Interviewer: How does a small protein grip a largely helical surface where greasy side chains sit among charged ones? That is the problem this site on the bacterial bifunctional protein FolD poses for an 80-residue minibinder.

The target sequence is: MPYRRSDSTQGARRLSGKEPAAAARAAAKRRVDELRAAGVVPLLALVSVGEDPASQIYMKRKTEACAEAGIEVRRVAIPQGADTRSVVDRVRALGDDPAVHGILVQLPLAPPAERQAVLEAVPPHKDVDGFHPENAGRLATGLPGFVPATPKGILELLRYHQLPLAGKHAVVLGRSNIVGRPTATLLSTRGVDMTVTLGHSASGPALQSLAREADLLIAAIGKPEMVTGDWVKPGAVVVDVGIHRVPAEKGTRITGDVEVATVAPLASAYTPVPGGVGPMTVAMVVVSTVLAAERQMAGIRV

The starting binder is: MKKVEKKDLEDEVRFIINRFIAARFGSKKGDVYEDKDGNYYVEVNGKTYKLKDSKKAKELNDGIEYLSSDEIIKLFEEVS

Structure prediction before any mutation:
């Protein structure tokens, strides 16, 4: 059952992430207040390796959102050049510290630190980004665990805007462990009940025609405006995960993976860039940290 | 009624009870009891609260993480 197609007089519905993100942060803040009153101060350890400028921006946004909610942030800035073993040892020490409820390793890691070994050092019950293989496995099998922030945020955004999902076809473009794979898994779980196609660069020339079958199209390709109207079935809902700075007539502009000018006349709804998925991703870090603290207060180690 | 140690509760029930005590009282202290029919009760500061539909709470796996504080409080009724 496809969604209703937009027309030019009404335009495609904009699925703002700002309001649902604010709602999620407010609900999280009330839960933090309750934890604090019970003697538990939620704490997120935010680990970085090296001085990547984009990473500094992302960490600042996460720190600000956590502070707004009353979550303490412990910044663990490891200098570039640190080897895998030394970073793993730091992460394991945080995992052993009962005052630390969540651990987030900000990617990318400066060489020579190896990404996978470091991510696996995070205890699964403190892995608020959901990147540990145990959490990925729990998602895949319908068990409680942490879901990565962007896929969780996409689902919450869609539910906030009251979009029916069950029985509809989603096509997810991109297969990263951060977005594409966990989104496909999450949307197909019991209770969400979507049929999901996972497309990627190796899908070949059929990829665009597969995308045109989607009631819900998730664009997580990482290429500016690659998803044009040619990729979109009339009436589809389009979720844009990308964020890029590209040349414009005057300076630069911010855009996603979706070319809104050609997609909006066809779509029933789309997420804007900025102000769509991005705000939800930050809010879900706050939500998952609160959940980690609550589960640990209850003696739950998953 | 018999006293139940929190560690012996199923994870979902223990989560709900701990959320309730924190939301309602700003505390993590409370004693848990079970009656002959399998219903759970929470005693905090001399007051007793029944977990409505305690048997179904054990089956609420996927939804409990999304319950608001108000929704958690509404799962209980004061009985003393």
């Amino acid at each position: 059952m496809p969604y209703r197609r937009s027309d030019s007089t009404q335009g495609a519905r904009r699925l703002s992430g700002k309001e649902p993100a604010a709602a999620a942060r407010a609900a999280a803040k009330r839960r933090v207040d309750e934890l604090r009153a019970a003697g538990v101060v939620p704490l997120l350890a935010l680990v970085s390796v090296g001085e990547d400028p984009a990473s500094q921006i992302y960490m600042k946004r996460k720190t600000e959102a956590c502070a707004e909610a009353g979550i303490e942030v412990r910044r663990v800035a490891i200098p570039q050049g640190a080897d895998t073993r030394s970073v793993v040892d730091r992460v394991r020490a945080l995992g052993d510290d009962p005052a630390v409820h969540g651990i987030l390793v900000q990617l990318p890691l400066a060489p020579p630190a190896e990404r996978q070994a470091v991510l696996e050092a995070v205890p699964p019950h403190k892995d608020v980004d959901g990147f540990h293989p145990e959490n990925a496995g729990r998602l895949a099998t319908g068990l409680p665990g942490f879901v990565p922030a962007t896929p969780k945020g996409i689902l919450e955004l869609l539910r906030y805007h009251q979009l029916p999902l069950a029985g509809k076809h989603a096509v997810v473009l991109g297969r990263s462990n951060i977005v594409g794979r966990p989104t496909a898994t999450l949307l197909s779980t019991r209770g969400v009940d979507m049929t999901v196609t996972l497309g990627h660069s190796a899908s070949g020339p059929a990829l665009q025609s597969l995308a045109r079958e989607a009631d819900l199209l998730i664009a997580a390709i990482g290429k500016p405006e690659m998803v044009t109207g040619d990729w979109v079935k009339p009436g589809a809902v389009v979720v844009d995960v990308g964020i890029h700075r590209v040349p414009a007539e005057k300076g630069t502009r911010i855009t996603g993976d979706v070319e809104v000018a050609t997609v909006a006349p066809l779509a029933s709804a789309y997420t804007p860039v900025p102000g769509g998925v991005g705000p939800m991703t930050v809010a879900m870090v706050v939500v998952s940290t609160v959940l980690a603290a609550e589960r640990q207060m209850a003696g739950i180690r998953v | 009624m018999k006293k139940v140690e929190k560690k012996d509760l199923e994870d979902e029930v223990r989560f709900i009870i701990n959320r309730f005590i924190a939301a309602r009282f700003g505390s993590k202290k409370g004693d848990v009891y079970e009656d002959k029919d399998g219903n759970y009760y929470v005693e905090v500061n001399g007051k007793t609260y029944k977990l409505k539909d305690s048997k179904k709470a054990k089956e609420l796996n996927d939804g409990i993480e999304y319950l608001s504080s108000d929704e958690i409080i509404k799962l209980f009724e004061e009985v003393s």

Designer: It has to cover the nonpolar patches while leaving the charges access to water or a partner. All the structures and outcomes here are computed, and none is confirmed by experiment. Each variant is compared with the baseline, the best design so far.

Interviewer: Is the binder weaker or stronger with A to K at position 23?

Designer: Much weaker, by prediction. A23, in the binder's first helix, rests against target E34. Lysine could in principle pair with that glutamate, yet the variant has no reliable placement on the target. A long side chain may simply not fit.

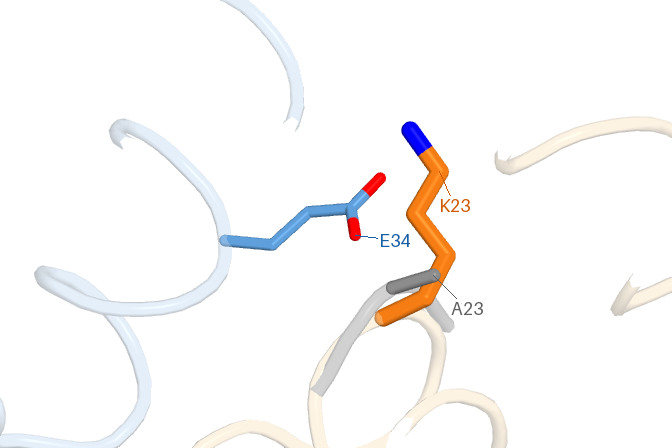
A to K at position 23 beside target E34, with the old side chain gray, the new one orange and target residues blue. Throughout, dashed lines are the polar contacts of just the one model drawn; the description keeps to bonds found in a majority of the models.

Interviewer: Does K to S at position 28 enhance affinity?

Designer: No, predicted affinity falls sharply. This binder loop lysine lies against target M297, and with serine the docking becomes uncertain. Lysine's hydrocarbon stem may supply a nonpolar contact that serine is too short to make.

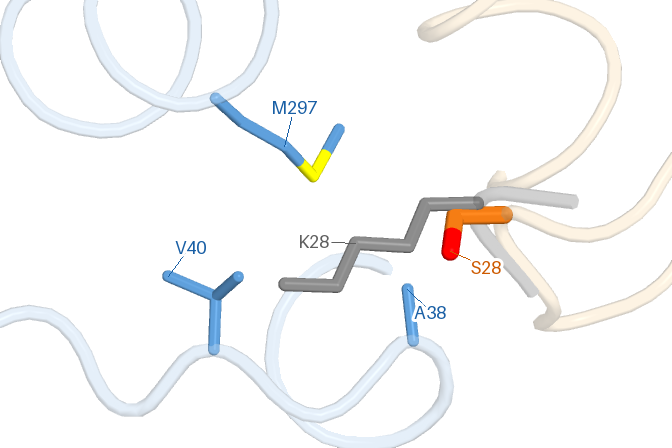
K to S at position 28, with target A38, V40 and M297.

Interviewer: What happens with R to Q at position 19?

Designer: Binding is expected to deteriorate badly. From the first helix, R19 forms a salt bridge with target E294 and lies against target R31 despite their like charges. Neutral glutamine gives no convincing complex, suggesting that the bridge outweighs the repulsion.

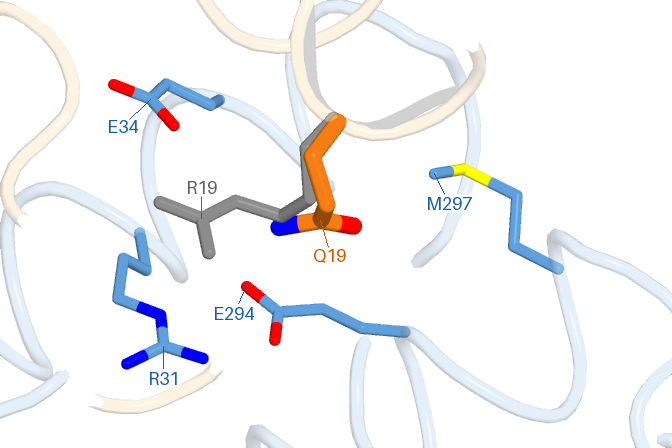
R to Q at position 19, overlaid on the earlier pose, with target R31, E34, E294 and M297.

Interviewer: Does D to K at position 11 damage the interface?

Designer: Yes, modelled binding suffers greatly. D11, also in the first helix, touches target I300, and with lysine no clear binding mode emerges. The aspartate has no salt bridge to the target, so its contacts don't explain so large a loss.

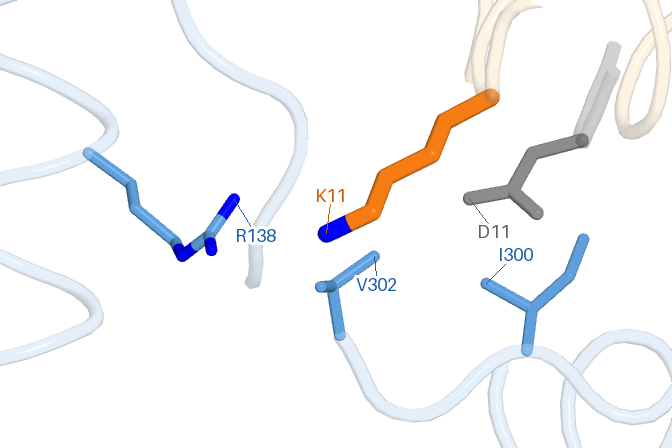
D to K at position 11, with target R138, I300 and V302.

Interviewer: Does N to R at position 18, together with A to H at position 23, disrupt association?

Designer: Yes, severe disruption is predicted. These first-helix residues meet target A298 and E34 respectively, and the bulkier pair leaves the binder without a dependable position. Crowding is plausible, but neither substitution can be blamed alone.

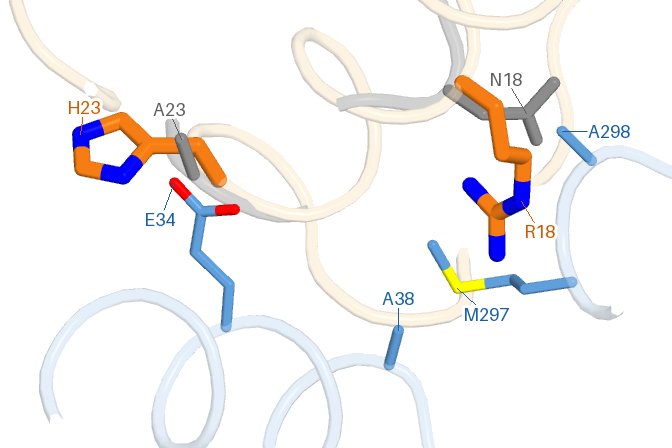
N to R at position 18 and A to H at position 23, with target E34, A38, M297 and A298.

Interviewer: Assume K to A at position 28 and E to A at position 65. Is binding predicted to drop?

Designer: Yes, steeply, and the arrangement becomes doubtful. Both residues sit in binder loops. K28 contacts target M297, while E65 has a backbone hydrogen bond to target R31, touches L291 and pairs with R295. Alanines remove reach and charge at both places, so the costs can't be separated.

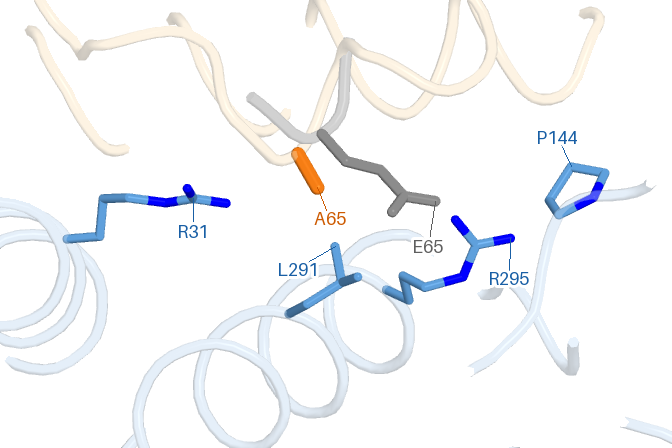
E to A at position 65, overlaid on the earlier pose, with target R31, P144, L291 and R295.

Interviewer: Weaker or stronger with S to V at position 27?

Designer: Far weaker in the prediction, with no trustworthy docking. This loop serine only grazes target A37 and A38, so contacts explain little. Perhaps branched valine distorts the loop.

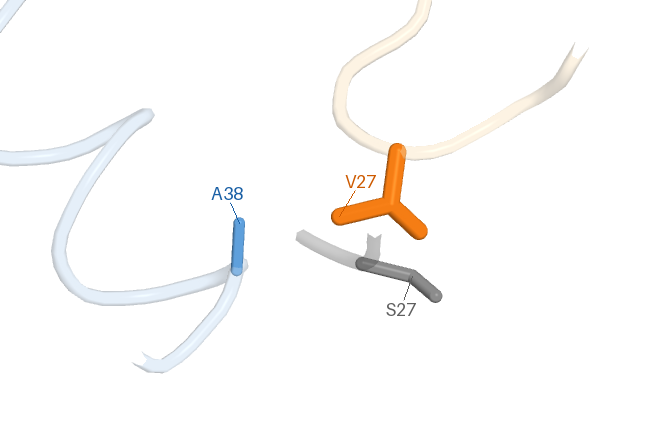
S to V at position 27, with target A38.

Interviewer: Does R to L at position 14 raise affinity over the baseline?

Designer: No, computed affinity is greatly diminished. R14 reaches from the first helix to lie against target A298 and hydrogen bond to its backbone. Leucine's side chain cannot donate that bond, which may be why no settled complex appears.

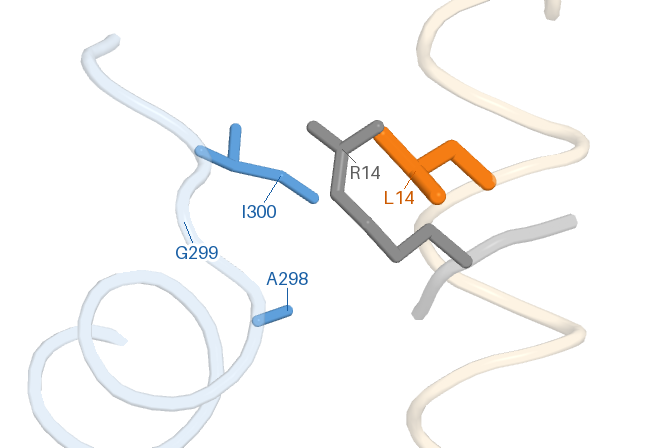
R to L at position 14, with target A298, G299 and I300.

Interviewer: What happens when the binder carries A to L at position 22?

Designer: Predicted binding improves greatly, and this becomes the baseline. Alanine in this first-helix position meets only target E34, whereas leucine also reaches L35 and M297, plausibly covering a nonpolar patch. Elsewhere, binder S69 gains contact with target R30 and binder D70 forms a salt bridge to it, while binder A23 eases away from target E34.

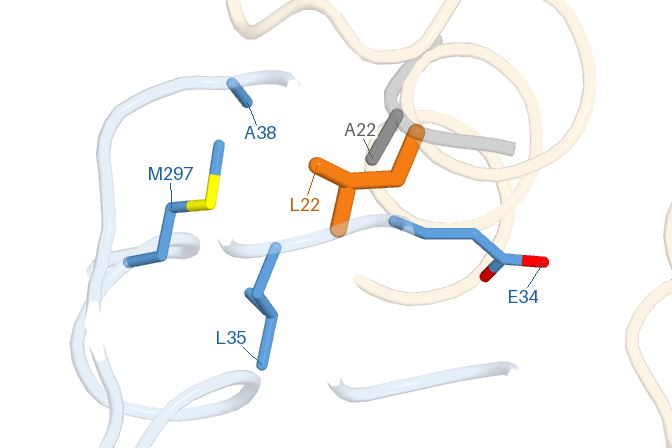
A to L at position 22, with target E34, L35, A38 and M297.

Interviewer: Would R to Y at position 19 harm that interface?

Designer: Yes, binding is expected to suffer heavily, and the binder's placement is unclear. Tyrosine offers bulk but, like glutamine, cannot form the salt bridge with target E294. Both results point to a need for positive charge here.

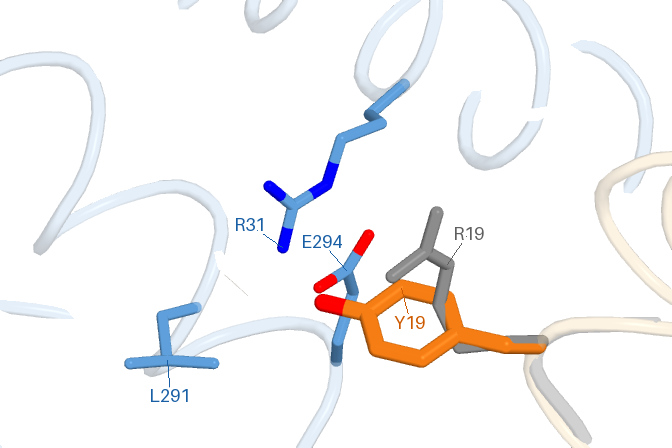
R to Y at position 19, overlaid on the earlier pose, with target R31, L291 and E294.

Interviewer: Does F to K at position 15 disrupt association?

Designer: Yes, drastically, according to the prediction. F15 projects from the first helix among target L291, E294, R295 and I300. Lysine yields no credible complex, probably because a flexible, charged chain cannot replace a broad ring against those hydrocarbon surfaces.

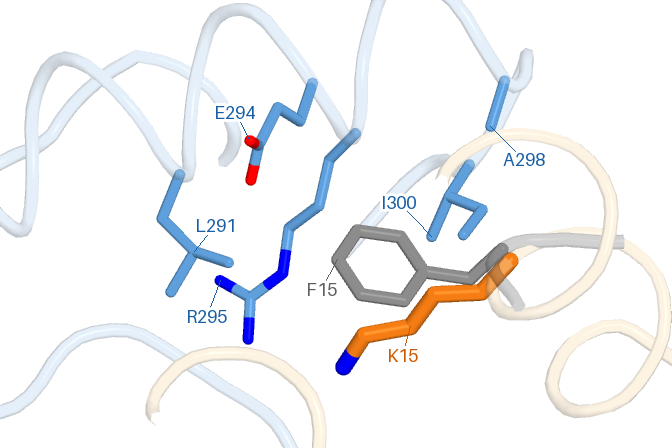
F to K at position 15, overlaid on the earlier pose, with target L291, E294, R295, A298 and I300.

Interviewer: Suppose A to V at position 23 is introduced. Does predicted binding drop?

Designer: Yes, a long way. Either residue only brushes target E34. However, binder G26 loses its backbone hydrogen bond with target A38, binder K28 loses contact with A38, and binder S69 leaves target R30. A new hydrogen bond from binder R14 to the backbone of target G299 doesn't compensate. I infer that extra bulk here unsettles the nearby loop, which would also fit lysine and histidine.

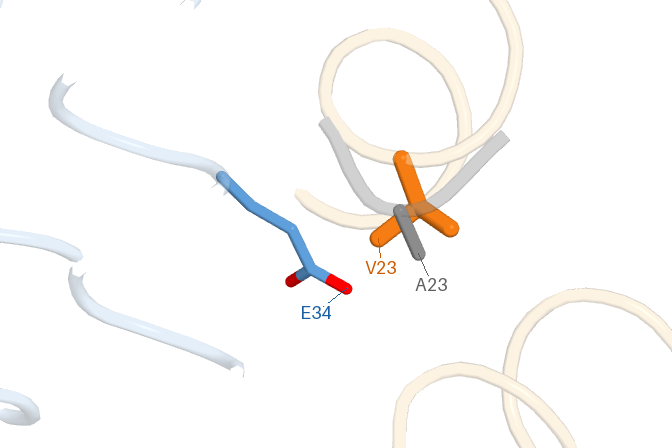
A to V at position 23, with target E34.

Interviewer: Does G to K at position 26, with K to L at position 28, enhance affinity?

Designer: Yes, predicted affinity is enhanced, and both join the baseline. In this binder loop, K26 trades glycine's backbone hydrogen bond with target A38 for contact with E34 and A37. L28 keeps target A38 and adds M297. Binder N18 gains a hydrogen bond to the M297 backbone, although binder L22 loses M297 and S69 loses target R30. Better nonpolar coverage may help, but neither substitution earns the credit alone.

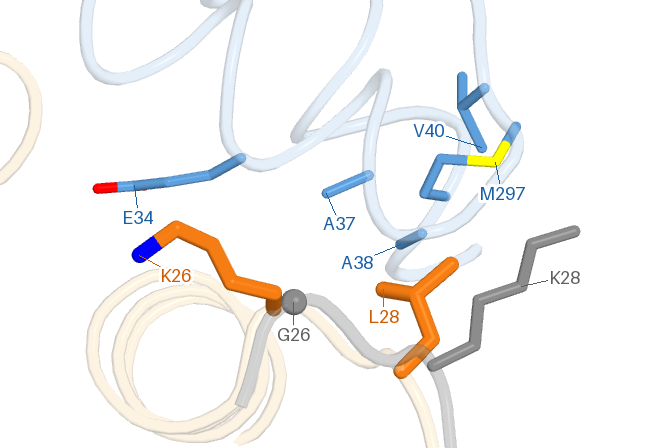
G to K at position 26 and K to L at position 28, with target E34, A37, A38, V40 and M297.

Interviewer: What happens to binding with E to R at position 65?

Designer: It is predicted to improve, so the substitution stays. In the baseline, this loop glutamate pairs with target K152, touches L291 and has a backbone hydrogen bond to R31. Arginine instead lies against target R159, a like charge that hardly explains a gain. The benefit may come from shifts elsewhere: binder E12 now meets target P144 and forms a salt bridge with R295, and binder I64 reaches target L186, while binder Y66 leaves K152.

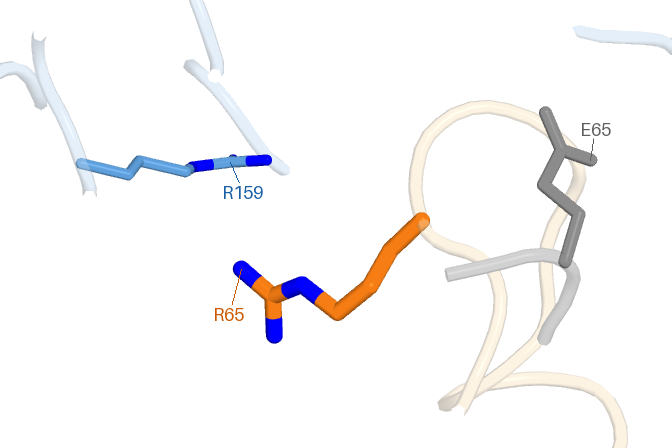
E to R at position 65, with the old binder overlaid on the new pose beside target R159.

Interviewer: Which design is best overall?

Designer: The one combining L22, K26, L28 and R65. It is predicted to bind far better than the start, with a confidently modelled interface.

Its sequence is: MKKVEKKDLEDEVRFIINRFILARFKSLKGDVYEDKDGNYYVEVNGKTYKLKDSKKAKELNDGIRYLSSDEIIKLFEEVS

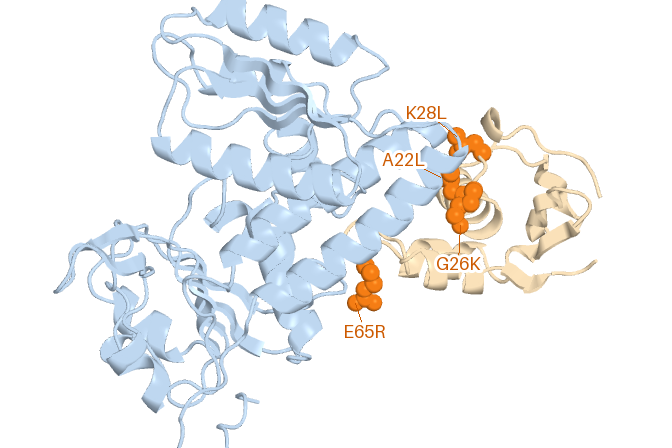
The final complex, with the target pale blue, the binder pale orange and side chains that differ from the start as orange spheres.

Interviewer: So what does this target want from a binder?

Designer: The predictions favor a helix with an aromatic ring at position 15 against target L291 and I300, and leucine at 22 against E34 and L35. They favor arginines alongside, at 14 for the backbone of target A298 and at 19 for E294. In the following loop, they favor enough hydrocarbon at 28 to reach target A38 and M297, with leucine there supported only in company with lysine at 26. Arginine at 65 is preferred to glutamate, perhaps indirectly, in an arrangement where binder acids at 12 and 70 pair with target R295 and R30.

They argue against enlarging A23, putting valine at 27, shortening position 28, placing lysine at 11 or 15, or giving up the arginines at 14 and 19.